The target is a nuclear transport factor 2 family protein from Pseudomonadota, and its sequence here may cover just one domain. The site addressed by this nanobody (VHH) consists of a loop, the helix that follows it and a few neighbouring strand residues.

Target sequence: MSQQAIVEIHSQLQKYFDALYFCDVSKLNDVFHPDAIYINATDKPILKLDMQTYFAMVSQRISPASKHEARQDKIMSIHLLNDQLAVAHVECAISPKYFYDALTFVFDHGEWKIMAKVFQYQLQTD

Starting nanobody: EVQLVESGGGVVQPGGSLRLSCAASGFTFSLSVMSWVRQAPGKGPEWVSRIVGTTGDKYYADSVKGRFTISRDNSKNTLYLQMNSLRPEDTALYYCARWLEGYDDYGSSSQGTLVTVSS

Predicted complex (target, then binder):
Amino acid sequence: MSQQAIVEIHSQLQKYFDALYFCDVSKLNDVFHPDAIYINATDKPILKLDMQTYFAMVSQRISPASKHEARQDKIMSIHLLNDQLAVAHVECAISPKYFYDALTFVFDHGEWKIMAKVFQYQLQTD
Amino acid sequence: EVQLVESGGGVVQPGGSLRLSCAASGFTFSLSVMSWVRQAPGKGPEWVSRIVGTTGDKYYADSVKGRFTISRDNSKNTLYLQMNSLRPEDTALYYCARWLEGYDDYGSSSQGTLVTVSS
Repeated sequence: MSQQAIVEIHSQLQKYFDALYFCDVSKLNDVFHPDAIYINATDKPILKLDMQTYFAMVSQRISPASKHEARQDKIMSIHLLNDQLAVAHVECAISPKYFYDALTFVFDHGEWKIMAKVFQYQLQTD
Repeated sequence: EVQLVESGGGVVQPGGSLRLSCAASGFTFSLSVMSWVRQAPGKGPEWVSRIVGTTGDKYYADSVKGRFTISRDNSKNTLYLQMNSLRPEDTALYYCARWLEGYDDYGSSSQGTLVTVSS
């Protein structure tokens, strides 16, 4: 059970990373719960977005893939609280930013979905 | 093509009020995060306010909280800034922008609207 949940969350995380690298809203819809929240804790004031707004914003970016950016995706931890709730800490790069994500996952309708994305980023020099 | 056209600026005395408007086109306004940014003479741009399209959540710089109110009318693709209790330090050219996480997109037509607060 816990082994299977970690494998499934890991698969969702790979899809999450791909979605950001390609700016692929279809993959974002697959990994995010529709009622999820996005919180940018770096830019002030702290901004909360719903998924429709977040996905629209991503769809308008020039993707890292089109710029041939090197991938720096890392899964730092996956912590299961139980068979319904987990937290993943992940990192990725979308130039010029390097992201530190805290992703809360819920198990809903037979799938693990991101319910909260709370993150900070740092600007990468050089 | 993103177009943002500001209007409603003018000359007012300290303590006065103005309402700025921004007509938007070329993008899905109702799903956008919109900002007001101002630039005082000889200074860099200063973020003033932001509003989320779907939720209507509003955010303000500390310097304008309690005096300015951002709003939007998604049926008219129009962003507003109600400015009350104006002070001389609010004198600036005011721009609206679409916020794209980390930068403001002013589009191709933005010239700003001038607000002058003086006695």

Residues are numbered sequentially along each chain, not by an antibody scheme. Every structure and every effect on binding described here was computed, and none was measured in the lab.

In the starting model, the nanobody's W47, V52, Y59 and W99 lay along the target loop, covering P45, L47 and L49. Its L31 rested on the helix, while its T54 hydrogen-bonded to target D50 and T53, and its R98 to target Q60. Binder E101 reached toward the strands at target Y38.

Round 1 tried E101Y, and the modelled interaction got weaker. The tyrosine kept the packing on target Y38 and M57 and the backbone hydrogen bond to K97, and it also reached F99 and F119. However, it gave up glutamate's hydrogen bond to Y38 and salt bridge with R61. The extra packing apparently could not repay those polar contacts, and the glutamate stayed.

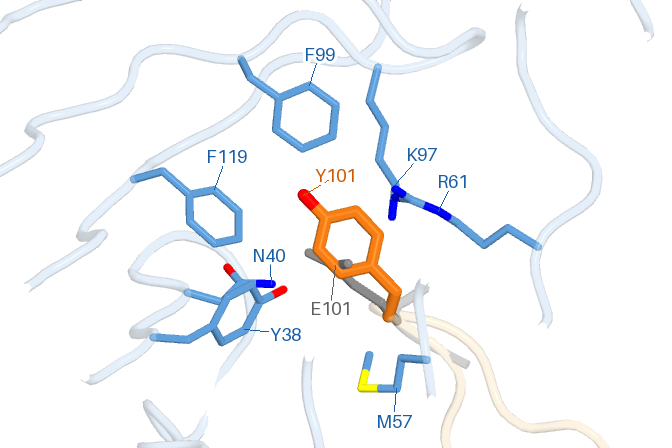
E101Y, with the old side chain in gray, the new one in orange and target residues in blue, including Y38, M57, R61, F99 and F119. The close-ups each come from a single predicted structure, whose polar contacts are dashed; some don't hold up in repeat predictions, and the text doesn't count them.

In round 2, Y59R scored above the starting nanobody and became the best design so far. Both side chains lay against target P45 and L47, but arginine hydrogen-bonded to the backbone of I46, where tyrosine had used that of K48. Binder V52 shifted from target T53 to L47, and binder W99 lost its packing on target L47 and M57. The new hydrogen bond may offer a better hold on the loop.

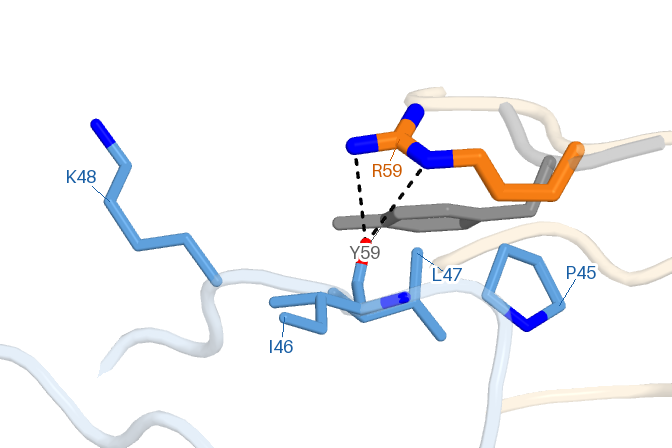
Y59R beside target P45, I46, L47 and K48.

Round 3 changed the same position with R59L, and the modelled interface deteriorated. Leucine still covered target P45 and L47, but its side chain cannot donate a hydrogen bond. Losing the link to the I46 backbone was the likely cost.

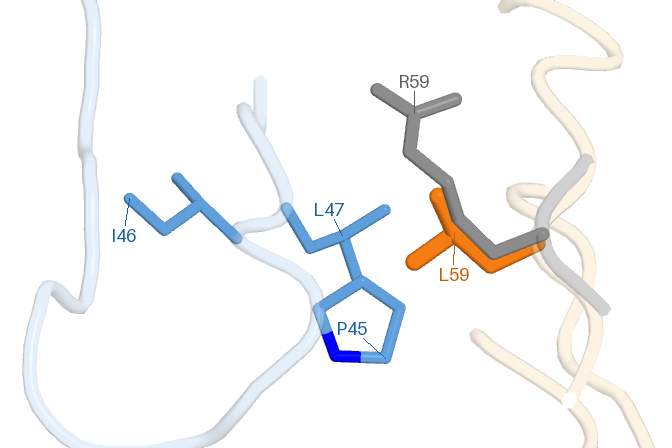
R59L with target P45, I46 and L47.

F27V, in round 4, scored below the best design so far. The phenylalanine had only grazed target Q60, and valine made no lasting contact. So small a change at the interface does little to explain the result, though the ring may help support the nanobody's own loop.

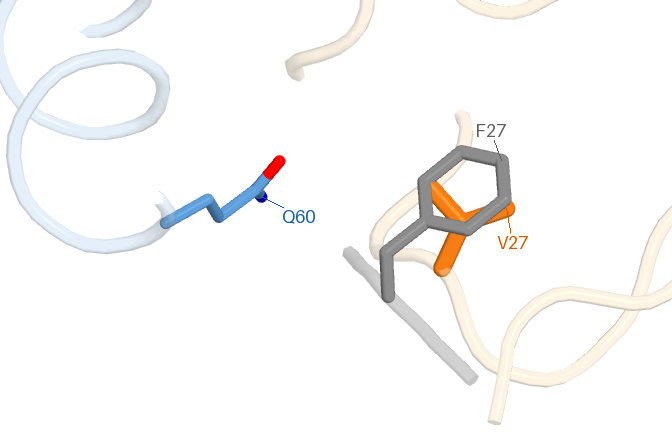
F27V near target Q60.

With T54D in round 5, the modelled interaction became much weaker. Threonine had hydrogen-bonded to target D50 and T53 while leaning on D50. The mutant could not be placed reliably on the target, so its contacts are unknown, but repulsion between the new aspartate and target D50 is a plausible cause.

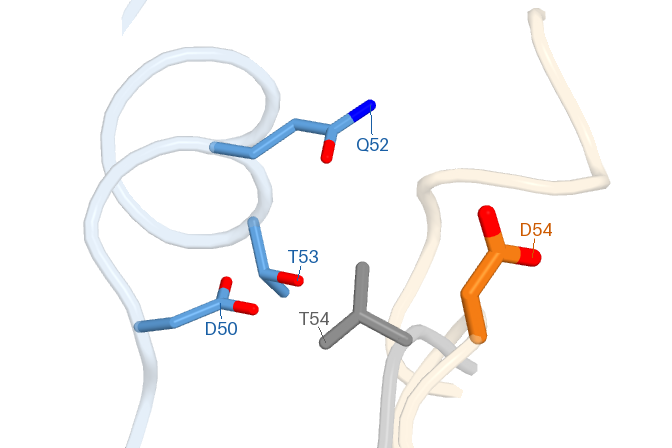
T54D among target D50, Q52 and T53.

Round 6 introduced R98Y, which scored far below the best design so far. Arginine had both packed against target Q60 and hydrogen-bonded to it, whereas tyrosine hardly reached it. Binder R59 also lost its hold on target I46 and L47, suggesting that a contact on the helix helps seat the nanobody on the loop too.

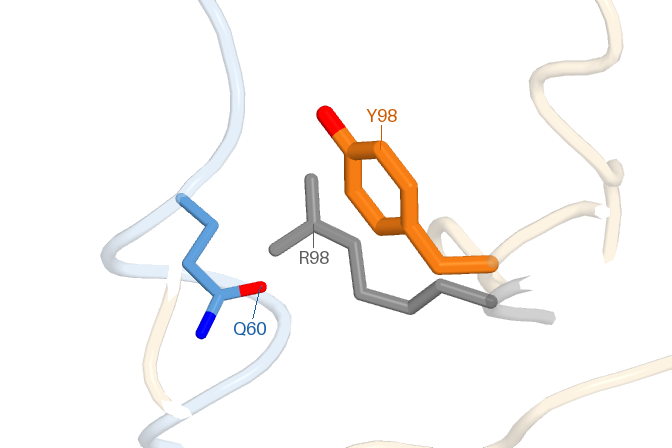
R98Y next to target Q60.

R59W followed in round 7 and weakened the modelled interaction. Tryptophan covered target P45 and L47, and binder W99 regained its earlier packing. Yet the hydrogen bond to target I46 disappeared, as did the one between binder E101 and target Y38. Added bulk seemed a poor exchange for them.

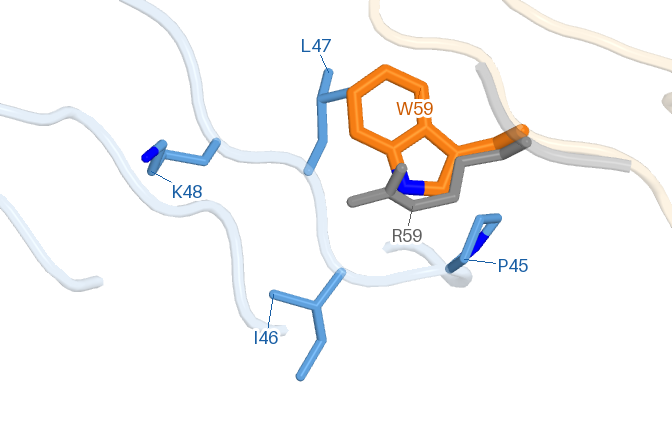
R59W alongside target P45, I46, L47 and K48.

In round 8, E101I made the modelled interface deteriorate sharply. Isoleucine found hydrophobic company in target Y38, Y54 and M57, but the hydrogen bonds to Y38 and K97 were gone, along with binder R59's bond to the target loop. As with tyrosine, the result suggests that packing alone is not enough at position 101.

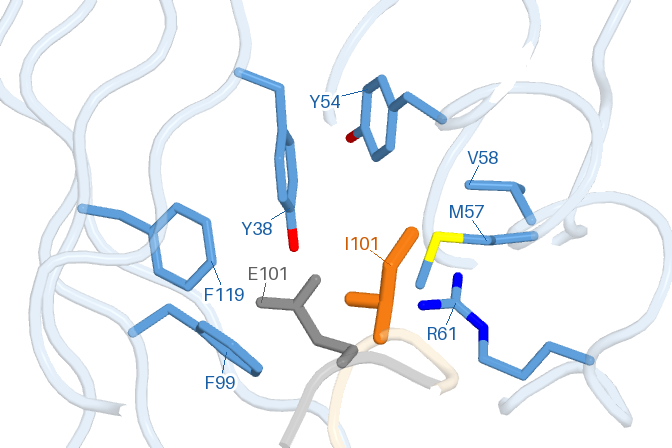
E101I with surrounding target residues, including Y38, Y54 and M57.

The mutation in round 9 was D104Y, and it scored far below the best design so far. Neither side chain touched the target consistently, so direct contacts do not account for the drop. Target L47 lost contact with binder V52 and R59 and gained it with W99, which hints at an indirect change in how the nanobody sat.

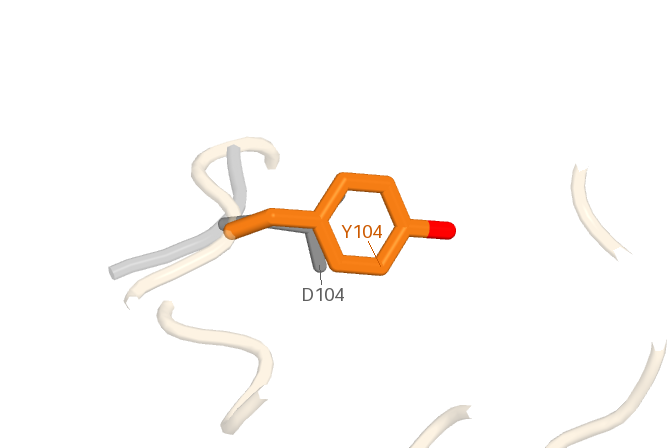
D104Y, with no target residue close enough to be drawn.

Round 10 tested R59P, and the modelled interaction was far weaker. No trustworthy arrangement of the complex emerged. Proline cannot supply arginine's hydrogen bond to target I46, and its ring may also have distorted the nanobody's backbone.

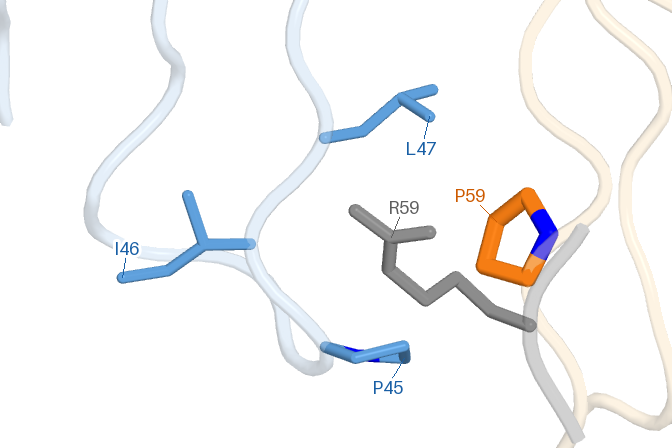
R59P with target P45, I46 and L47.

L31G, in round 11, brought a large deterioration in the modelled interface. Leucine had rested on A56 of the target helix, and with glycine the nanobody's placement became uncertain. Removing the side chain probably sacrificed that hydrophobic contact and may have loosened the binder's loop.

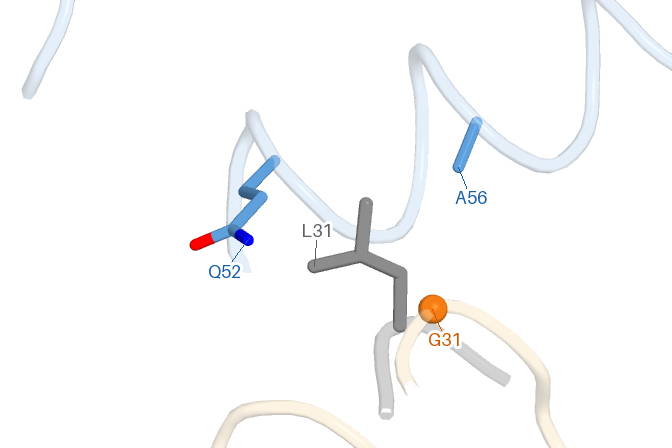
L31G opposite target Q52 and A56.

In round 12, R59M scored below the best design so far, which still carried only Y59R. Methionine is long and flexible like arginine, and it kept the packing on target P45 and L47, but it made no hydrogen bond to I46. Binder T54 also stopped packing on target D50. Renewed contact between binder W99 and target L47 and M57 apparently did not compensate.

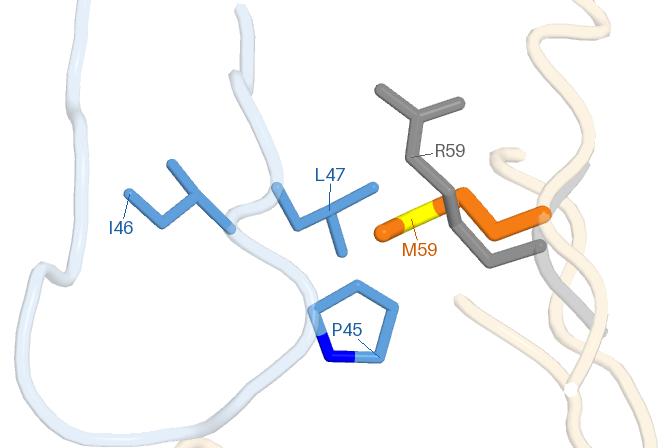
R59M beside target P45, I46 and L47.

Round 13 brought R98S, and the modelled interaction weakened greatly. Serine, presumably too short, had no stable contact with the target. Binder T28 picked up a backbone hydrogen bond to target Q60, and binder L31 and T54 settled against target Q52, but several contacts with the target loop fell away. As with R98Y, replacing the arginine appeared to disturb the wider interface.

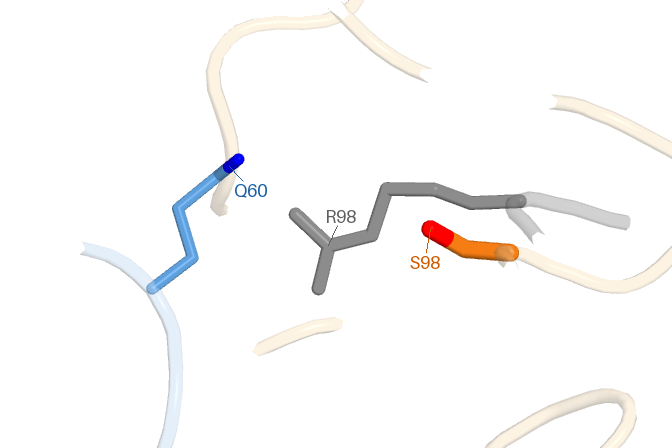
R98S near target Q60.

With E101D in round 14, the modelled interface improved. Aspartate, one carbon shorter than glutamate, kept the hydrogen bond and packing with target Y38, added a hydrogen bond to N40 and packed on M57. These gains seem to have outweighed both the loss of the backbone bond to target K97 and the nearby negative charge of target D43. The best design so far now carried Y59R and E101D.

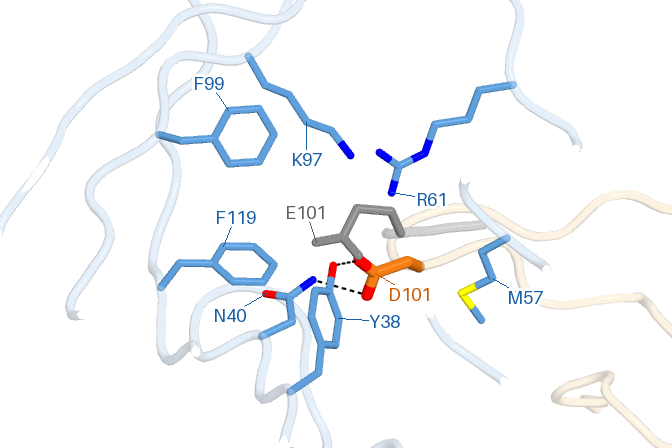
E101D with target residues including Y38, N40, M57 and K97.

V52I, in round 15, left the modelled interaction essentially unchanged. Isoleucine touched target L47 and L49 just as valine had, so its extra carbon found no new partner. Valine was retained.

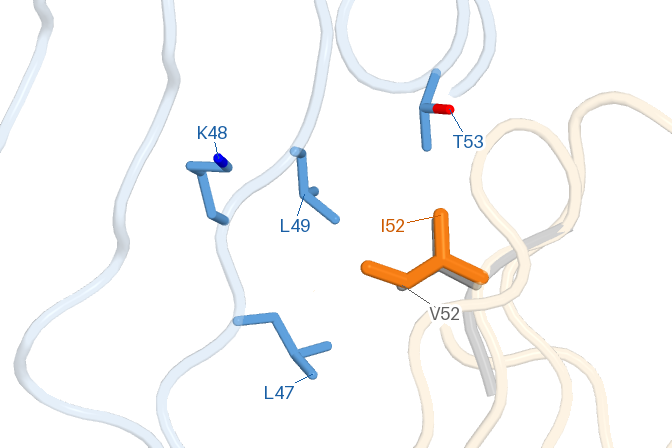
V52I among target L47, K48, L49 and T53.

Round 16 tried R59M again, now alongside D101, and it scored far below the best design so far. Methionine packed on target I46 as well as P45 and L47, but the hydrogen bond to the I46 backbone was missing, and binder T54 again lost its packing on target D50. Touching I46 seemed no substitute for bonding to it, although the contacts do not explain why the penalty was larger this time.

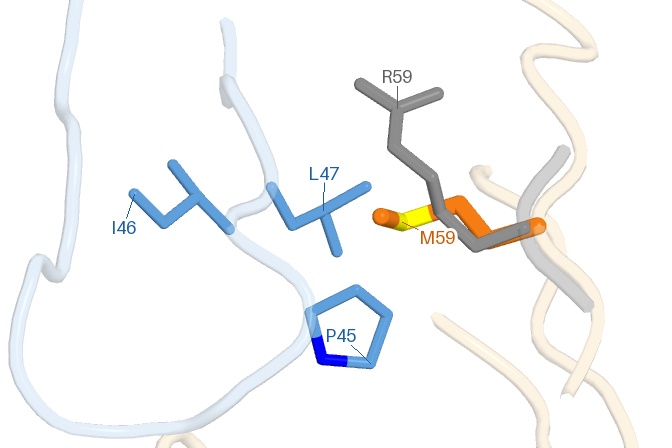
R59M shown against target P45, I46 and L47.

In round 17, T54L made the modelled interaction weaker. Leucine lay against target D50 and Q52, but without a hydroxyl it lost the hydrogen bonds to D50 and T53. Together with T54D, this points to a preference for an uncharged hydrogen-bond donor here.

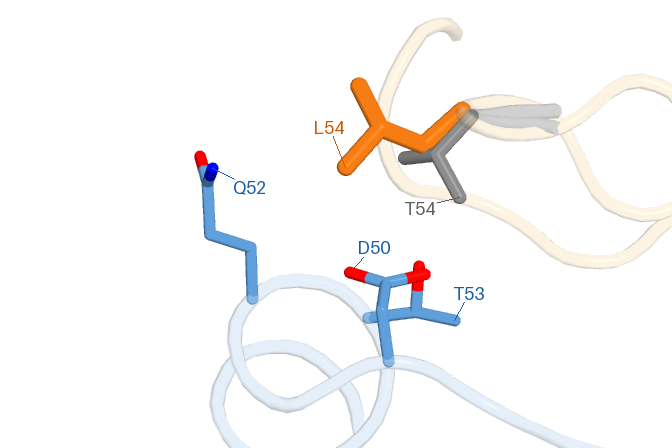
T54L with target D50, Q52 and T53.

The best design overall was the one from round 14, carrying Y59R and E101D. It scored far above the starting nanobody, and its interface was predicted with confidence.

Final nanobody: EVQLVESGGGVVQPGGSLRLSCAASGFTFSLSVMSWVRQAPGKGPEWVSRIVGTTGDKRYADSVKGRFTISRDNSKNTLYLQMNSLRPEDTALYYCARWLDGYDDYGSSSQGTLVTVSS

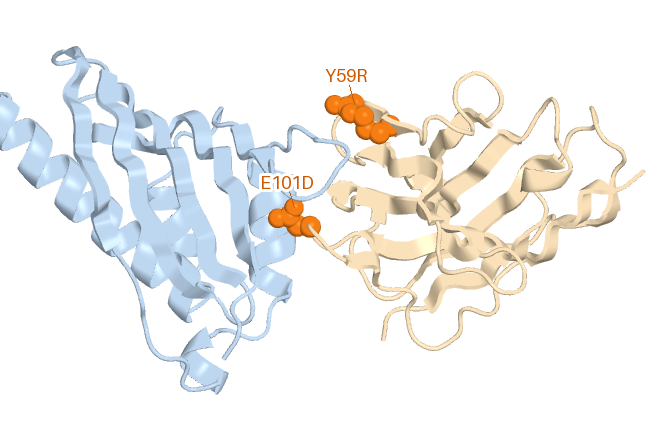
The whole final complex, with the target in pale blue, the binder in pale orange and the side chains changed by Y59R and E101D as orange spheres.

Against this target, the predictions favor a binder that combines hydrophobic packing with well-placed hydrogen bonds. On the loop, they favor arginine at binder position 59, which can lie across target P45 and L47 while bonding to the I46 backbone. Binder W47, R50 and W99 add packing on the same loop, and either valine or isoleucine at 52 covers target L47 and L49. Toward the strands, a short acidic side chain at 101 did best, bonding to target Y38 and N40. Around the helix, the models prefer threonine at 54 for target D50 and T53, leucine at 31 for target Q52 and A56, and arginine at 98 for target Q60.

The predictions argue against trading the hydrogen bonds at binder positions 54, 59, 98 and 101 for hydrophobic or aromatic bulk. They also disfavor aspartate at 54, proline at 59, glycine at 31 and serine at 98. Binder F27 and D104 look worth keeping too, since the replacement tried at each weakened the modelled interaction even though neither had much contact with the target.